# Side-chain substitutions in a minibinder against a helix-turn-helix protein

A glutamine near the end of a leucine-rich helix was the most distinctive residue of the site, a polar side chain beside a hydrophobic surface fringed with aspartates. The target was an HTH domain-containing protein from the Terrabacteria group, possibly a single domain of it. All structures and outcomes described here were computed, and none was measured in an assay.

Target sequence: MRGDRLLSILLQLQAGGRLTAPKLADRLEVSERTIHRDVEALSGAGVPVCAERGRGGRIALLDDVLFLYDRC

Starting binder, 82 residues: SALGIYLRFLAKMGSARAGLNVIRPLAMADEDELEEAARRAIERGNFSEERKEAIREFVEEVQGDEDAREMLREVRAFYESQ

The two are predicted to dock like this:
């Protein structure tokens, strides 16, 4: 279920810091395309998440850290 | 929806990490002590009044939504597995 997956992504990133889409996809048993869509959904819902572009790009929660330009 | 309760809370906290740091002790508390756990988080934290209110609202919404309570149990299970 998509709702449970979005929460699981957030928990994984909190515990593991920066993770790649392949790593998340493997852990959650979905495609990398699905992970990218989920990250976009989280961002669209106002959750401060960022993703580096391209294959192997890292995904992370935006903490109290200031805005990061091209890294997100 | 139940997920919406969580995502709105994270957005109100201004940081997913800050919001999850509040959710973690709430998830680990007994369900009948959720309000007490929230009061302790508010007292021990260094939150603005707006964020304190967000924490109180989050707890109320979770207690009133069975799916949101189930999601909190899933959060607890995640942390217990770490």
């Amino acid at each position: 279920m998509r709702g449970d997956r979005l929460l699981s992504i957030l928990l994984q990133l909190q515990a593991g810091g920066r993770l790649t889409a392949p790593k998340l996809a493997d852990r959650l048993e979905v495609s990398e395309r699905t992970i990218h869509r989920d990250v976009e959904a989280l961002s669209g819902a106002g959750v401060p998440v960022c993703a580096e572009r391209g294959r192997g790009g890292r995904i992370a929660l935006l903490d109290d850290v200031l805005f990061l330009y091209d890294r997100c | 929806s139940a997920l919406g309760i969580y995502l709105r809370f994270l957005a109100k906290m201004g940081s997913a990490r800050a919001g999850l740091n509040v959710i973690r002790p709430l998830a680990m508390a007994d369900e009948d002590e959720l309000e007490e756990a929230a009061r302790r988080a508010i007292e021990r934290g260094n939150f603005s009044e707006e964020r304190k209110e967000a924490i109180r609202e989050f707890v109320e919404e979770v207690q009133g939504d069975e799916d949101a309570r189930e999601m909190l149990r899933e959060v607890r299970a995640f942390y217990e597995s770490q």

In the starting model, binder helix 1 touched target Leu6 and Val47, while helix 2 met target Leu10, Gln14, Leu61 and Asp63. Helix 5 lay along the target helix bearing Leu7, Leu11 and Ala15. Every substitution was made in the binder, and each design was compared with the parent sequence, the best found up to that point.

## 1. Positions 10 and 78

Checked in silico, leucine 10 to phenylalanine with phenylalanine 78 to methionine looked like a downgrade. In the parent, binder Leu10 had grazed target Leu10 and Val47, and binder Phe78 had rested on target Leu11, Gln12 and Ala15. The new complex could not be modelled reliably, so added bulk and a lost ring both remained possible causes.

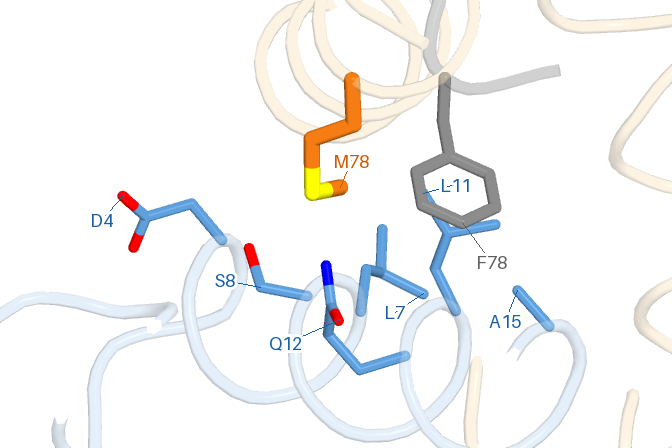
Phenylalanine 78 to methionine near target Leu11, Gln12 and Ala15, with the old side chain gray, the new one orange and target residues blue. Only one of the repeated predictions is pictured each time, with dashes for its possible hydrogen bonds; the text follows the consensus of the predictions, so the two can differ.

## 2. Positions 21 and 78

According to the model, asparagine 21 to glutamate with phenylalanine 78 to tyrosine likely had little effect on binding. Binder residue 21 lost its hydrogen bond to target Gln14, and the tyrosine retained only target Leu11. New helix 1 packing against target Ala45, Gly46 and Val47 may have compensated.

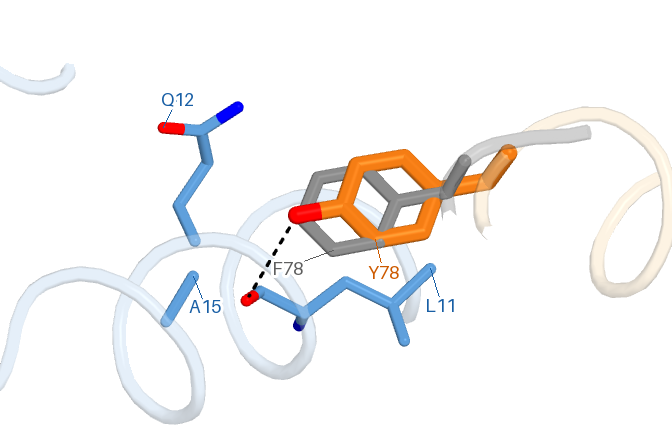
Phenylalanine 78 to tyrosine, with target Leu11, Gln12 and Ala15.

## 3. Positions 11 and 20

The predicted outcome of alanine 11 to isoleucine with leucine 20 to alanine was a loss of binding. Binder Ala11 had lightly touched target Gly46, and binder Leu20 had covered target Leu10 and Gln14. No dependable pose emerged. Isoleucine may have crowded the glycine, or alanine may have left a hydrophobic gap.

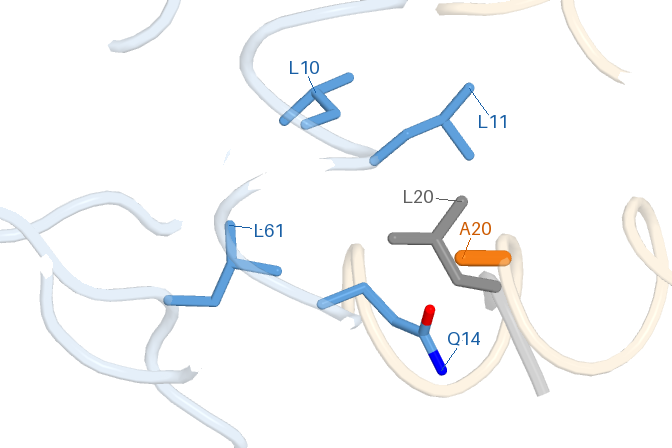
Leucine 20 to alanine, with target Leu10, Leu11, Gln14 and Leu61.

## 4. Position 75

With valine 75 to phenylalanine, the binder was expected to track the parent sequence closely. The ring lay against target Leu7 and Leu11, just as valine had, amid small rearrangements elsewhere. This patch apparently accepted a larger hydrophobic group without rewarding it.

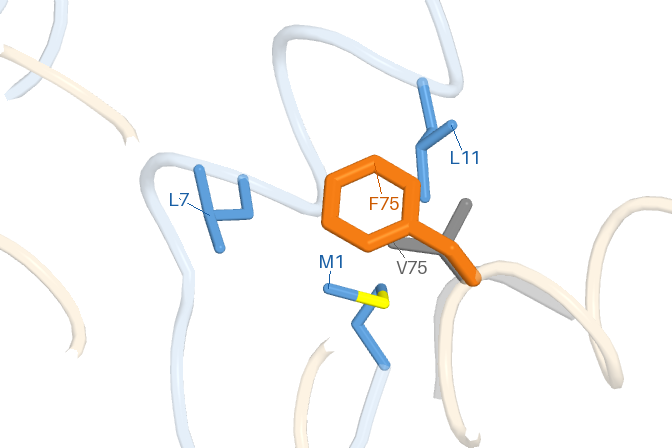
Valine 75 to phenylalanine, with target Met1, Leu7 and Leu11.

## 5. Positions 15, 26 and 79

When serine 15 to asparagine, leucine 26 to isoleucine and tyrosine 79 to phenylalanine were introduced, the computed verdict was no real change. Binder residue 15 stayed against target Asp63, and residue 26 remained out of contact. Phenylalanine kept the packing on target Leu11 but, lacking a hydroxyl, gave up the hydrogen bond to target Gln14.

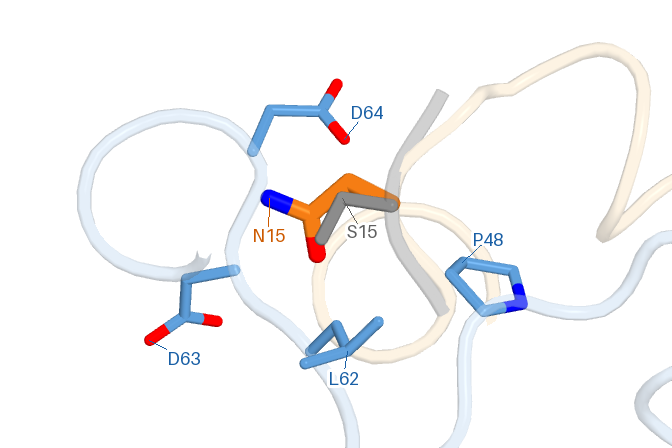
Serine 15 to asparagine, with target Pro48, Leu62, Asp63 and Asp64.

## 6. Position 15

Serine 15 to asparagine was evaluated alone and greatly helped predicted binding. This loop residue still touched target Asp63, so its own contacts did not explain the gain. Elsewhere, binder Ala16 left target Leu61, while binder Tyr6, Leu7 and Leu10 gained target Leu7, Ala45 and Val47, respectively.

Asparagine may have favored a loop shape that seated helix 1 better, a benefit apparently offset in design 5 by one or both accompanying substitutions. This design became the parent sequence.

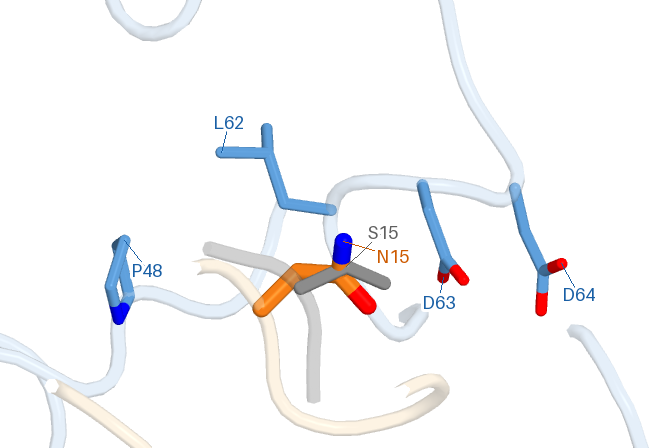
Serine 15 to asparagine beside the target's Pro48 and Leu62 to Asp64.

## 7. Positions 11, 17 and 79

In silico, alanine 11 to serine, arginine 17 to threonine and tyrosine 79 to phenylalanine looked like a severe downgrade. Binder Ala11 had sat against target Gly46, binder Arg17 had touched target Leu61 and formed a salt bridge with Asp63, and binder Tyr79 had hydrogen-bonded to target Gln14. Removing the charge and the tyrosine hydroxyl together may have cost too much, but no reliable pose was available to show it.

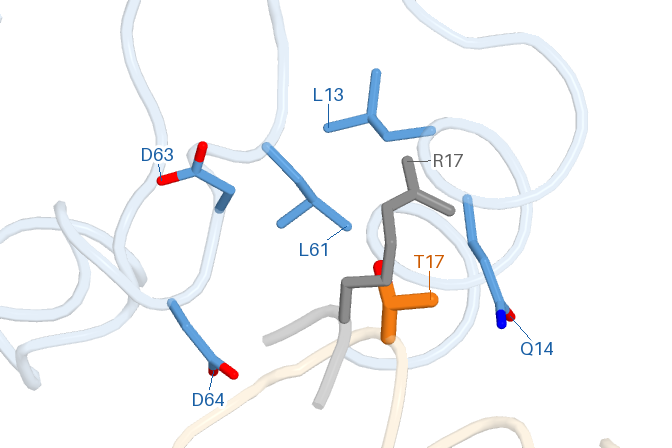
Arginine 17 to threonine, with target Gln14, Leu61 and Asp63.

## 8. Position 74

The model indicated that glutamate 74 to glutamine likely diminished binding sharply. Binder Glu74 had only brushed target Asp4, whereas glutamine packed against it and formed a hydrogen bond. Binder Tyr79 lost its packing on target Gln14, but other contacts appeared. Replacing a like charge with a hydrogen-bond donor seemed chemically favorable, and the contacts did not account for the decline.

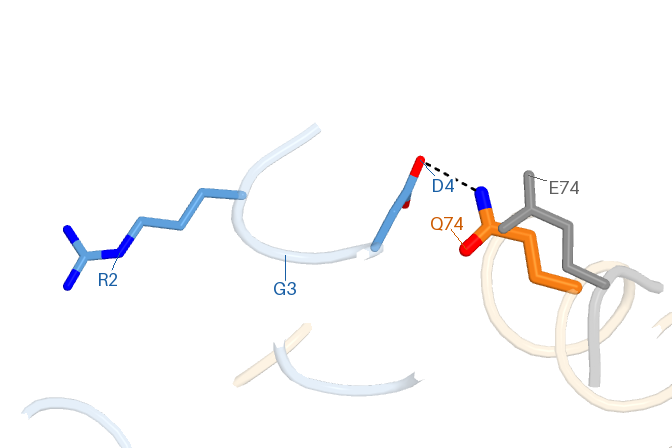
Glutamate 74 to glutamine, with target Arg2, Gly3 and Asp4.

## 9. Positions 17 and 79

The computed outcome of arginine 17 to glutamine with tyrosine 79 to glutamate was a large loss of binding. Binder Gln17 hydrogen-bonded to target Gln14 in place of the salt bridge to Asp63, and binder Glu79 lost hold of target Leu11 and Gln14. The pose shifted, taking binder Leu7 off target Ala45 and Val47. New polar bonds seemed a poor exchange for the lost charge pair and hydrophobic cover.

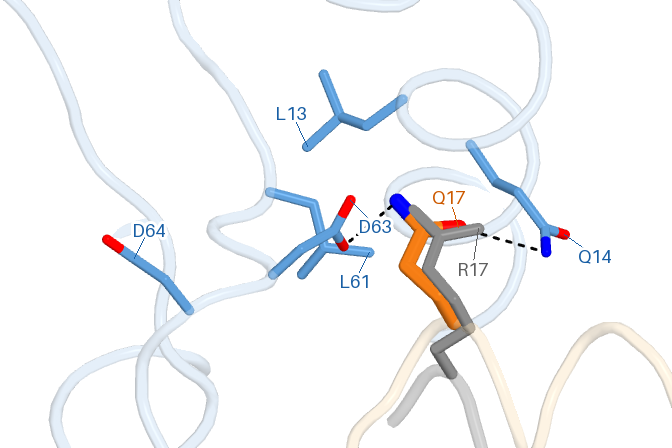
Arginine 17 to glutamine, with target Gln14, Leu61 and Asp63.

## 10. Positions 7 and 20

Carrying leucine 7 to lysine and leucine 20 to phenylalanine, the binder was predicted to fall far short of the parent sequence. Binder Leu7 had lain on target Ala45 and Val47, and binder Leu20 on target Leu10 and Gln14. The model found no convincing arrangement. A charge on the first patch or a rigid ring on the second could have been responsible.

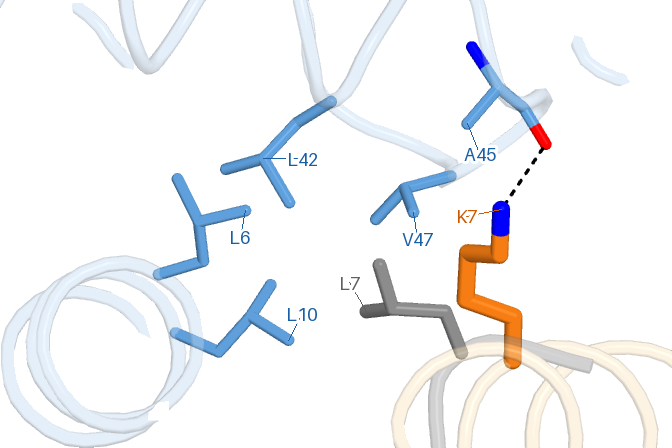
Leucine 7 to lysine, with target Leu42, Ala45 and Val47.

## 11. Positions 17 and 20

For arginine 17 to tryptophan with leucine 20 to tryptophan, the modelled verdict was strong impairment. The binder's placement became uncertain. Tryptophan could not reproduce the salt bridge to target Asp63, and such large rings on neighboring turns of helix 2 may not have fitted against target Leu10, Gln14 and Leu61.

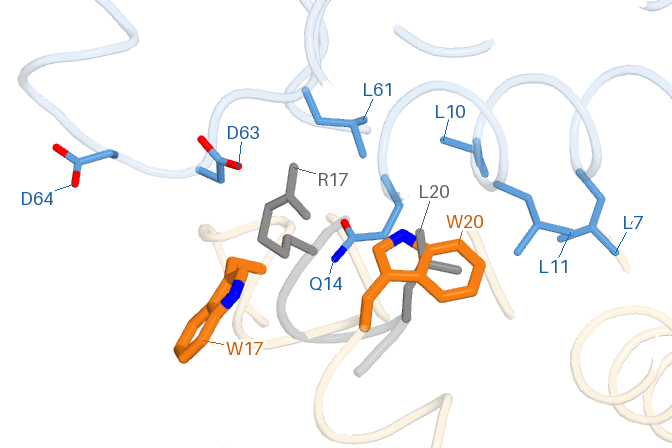
Arginine 17 and leucine 20 to tryptophan, with target Leu10, Gln14, Leu61 and Asp63.

## 12. Position 78

Phenylalanine 78 to leucine, evaluated alone, badly hurt predicted binding. The ring had spanned target Leu11, Gln12 and Ala15, and without it no trustworthy pose was found. Since tyrosine was tolerated in design 2 and methionine accompanied the decline in design 1, this surface probably required a broad aromatic face.

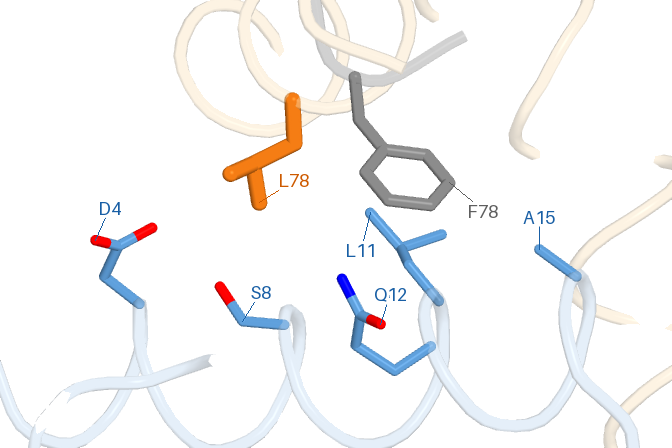
Phenylalanine 78 to leucine, with target Leu11, Gln12 and Ala15.

## 13. Positions 17, 20 and 71

Checked computationally, arginine 17 to asparagine, leucine 20 to glutamine and methionine 71 to tyrosine looked like a major downgrade. The complex was not confidently modelled. The amides removed the charge facing target Asp63 and the hydrophobic cover of target Leu10. Binder Met71 had only skimmed target Asp4, though a contribution from the tyrosine could not be excluded.

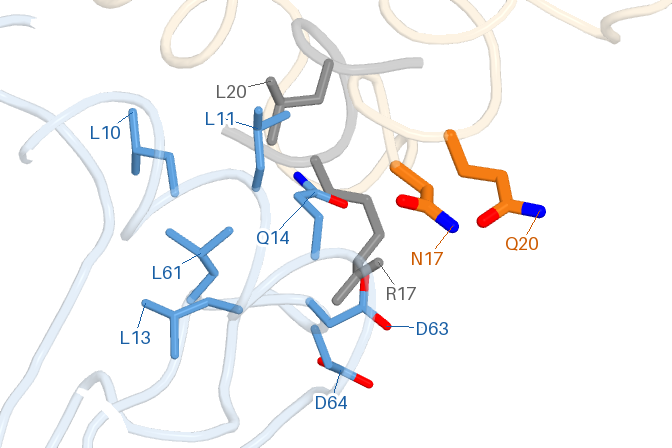
Arginine 17 to asparagine and leucine 20 to glutamine, with target Leu10, Gln14 and Asp63.

## 14. Positions 3 and 25

By the model's account, leucine 3 to valine with proline 25 to alanine likely enhanced binding. Binder residue 3 moved from target Leu6 to Gly3, while residue 25 made no lasting contact in either form. Binder Leu7 gained target Leu42, binder Ala16 gained target Pro48, and binder Asn15 hydrogen-bonded to the backbone of target Asp63.

The shorter valine may have allowed a closer approach, or removing proline may have regularized helix 2. Both substitutions were carried into the parent sequence.

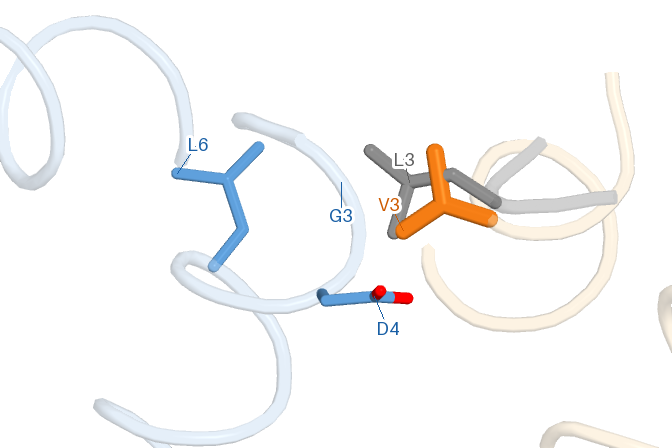
Leucine 3 to valine, with target Gly3, Asp4 and Leu6.

## 15. Positions 16, 74 and 79

The predicted outcome of alanine 16 to leucine, glutamate 74 to leucine and tyrosine 79 to asparagine was a steep loss of binding. Binder Leu16 reached target Leu66, and its backbone hydrogen bond switched from target Leu62 to Asp64. Binder Leu74 met target Asp4, while binder Asn79 lost target Leu11 and Gln14. Helix 1 also relinquished packing on target Leu42, Ala45 and Val47, perhaps because bulk at position 16 displaced it.

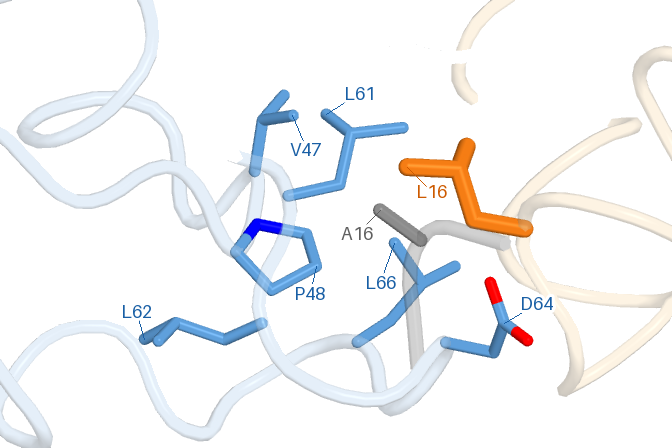
Alanine 16 to leucine, with target Pro48, Leu61, Leu62, Asp64 and Leu66.

## 16. Positions 20, 74 and 75

With leucine 20 to lysine, glutamate 74 to isoleucine and valine 75 to isoleucine, the binder was expected to underperform the parent sequence by a wide margin. It adopted a different pose. Binder Lys20 kept target Gln14 but lost Leu10 and Leu61, plausibly because a charge suited those leucines poorly. Binder Ile74 touched target Asp4 and Leu7, and binder Ile75 retained only target Leu11.

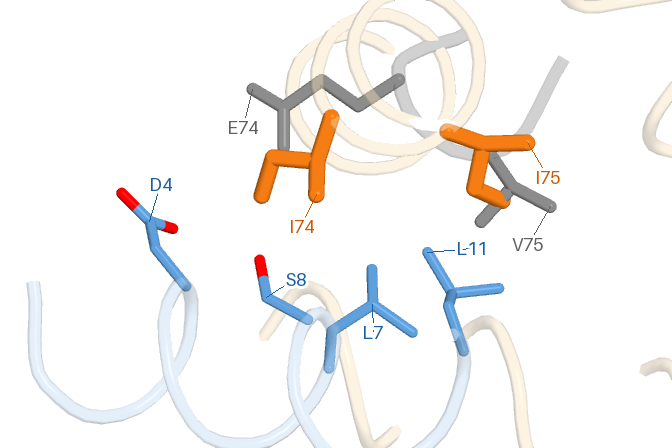
Glutamate 74 and valine 75 to isoleucine, with target Asp4, Leu7 and Leu11.

## 17. Positions 6, 13 and 74

When tyrosine 6 to phenylalanine, methionine 13 to leucine and glutamate 74 to lysine were introduced, the computed verdict was improvement. Binder Lys74 replaced a like-charge encounter with a salt bridge to target Asp4. Binder Phe6 just grazed target Leu7, residue 13 stayed clear of the target, and binder Asn15 lost its bond to the target backbone. The charge pair was an attractive explanation but was not isolated. All three substitutions entered the parent sequence.

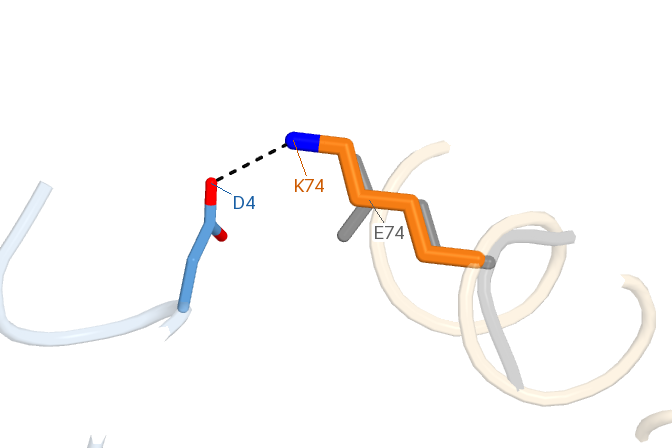
Glutamate 74 to lysine, with target Asp4.

## 18. Positions 24, 74 and 77

Arginine 24 to lysine, lysine 74 to glutamate and alanine 77 to glutamate together neither helped nor hurt predicted binding appreciably. Binder residues 24 and 77 made no persistent contact. Binder Glu74 gave up the salt bridge to target Asp4, instead touching target Met1 and hydrogen-bonding to the Gly3 backbone. The salt bridge therefore seemed dispensable, which cast doubt on its role in design 17.

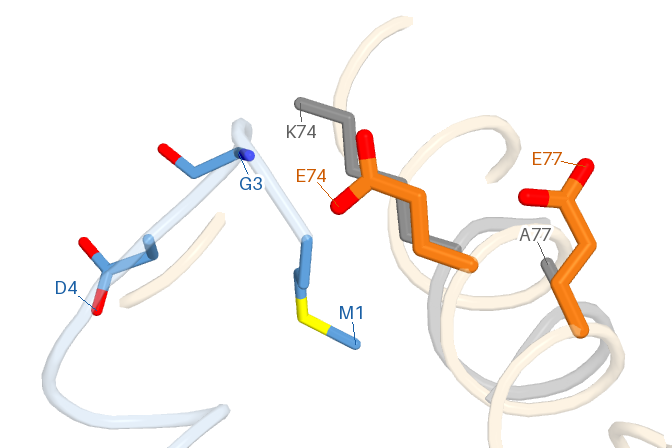
Lysine 74 and alanine 77 to glutamate, with target Met1, Gly3 and Asp4.

## 19. Position 59

In silico, valine 59 to arginine looked like a wash. Neither side chain engaged the target from this position in helix 4, which probably explained the indifference. Binder Asn15 regained its hydrogen bond to the target Asp63 backbone without evident benefit.

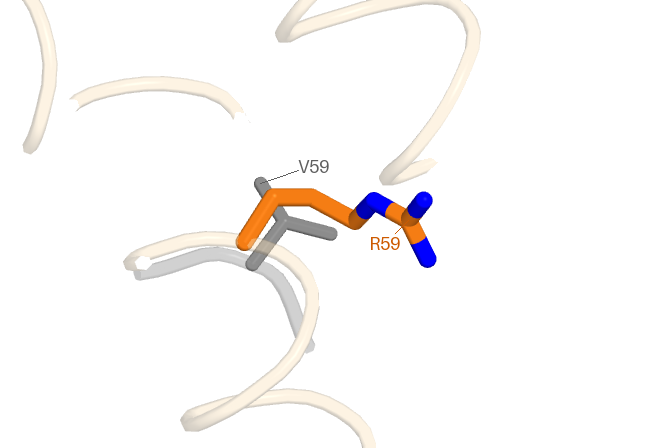
Valine 59 to arginine, with no target residue near enough to be drawn.

## What the predictions favored

Design 17 was the best overall, with a confidently modelled interface and far better predicted binding than the start. It carried Val3, Phe6, Leu13, Asn15, Ala25 and Lys74.

Final binder: SAVGIFLRFLAKLGNARAGLNVIRALAMADEDELEEAARRAIERGNFSEERKEAIREFVEEVQGDEDAREMLRKVRAFYESQ

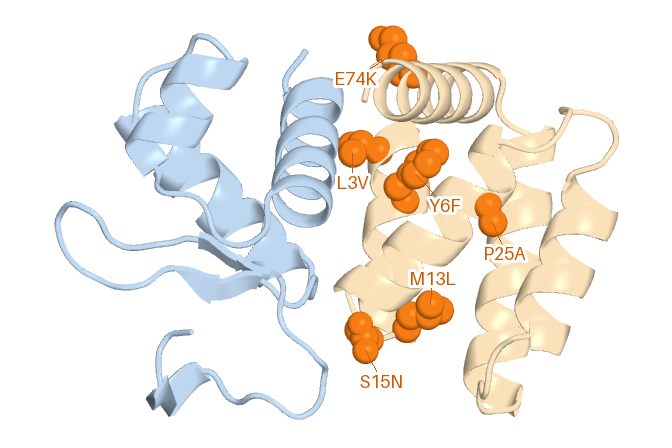
The final complex, with the target pale blue, the binder pale orange and side chains differing from the start as orange spheres.

The predictions favored hydrophobic side chains of suitable size at the center: binder Leu7 on target Leu42, Ala45 and Val47, binder Leu20 on target Leu10, Gln14 and Leu61, and valine or phenylalanine at position 75 on target Leu7 and Leu11. Target Leu11 also called for aromatic rings at binder positions 78 and 79. Small residues suited positions 3, 11 and 16, facing target Gly3, Gly46 and Pro48.

At the polar rim, asparagine at position 15 beside target Asp63 gave the only gain traceable to a single substitution. Binder Asn21 hydrogen-bonded to target Gln14, and binder Arg51 paired with target Asp64. Lysine or glutamate served at position 74, whereas every design with an uncharged residue there fared much worse.

The models argued against aliphatic replacements for Phe78. Designs that replaced Leu20 or Arg17, charged position 7, or put a nonaromatic polar residue at 79 also declined, although always with other substitutions present, and Arg17 was not among the final contacts. These features were best avoided, and an added hydrogen bond alone was no assurance of better predicted binding.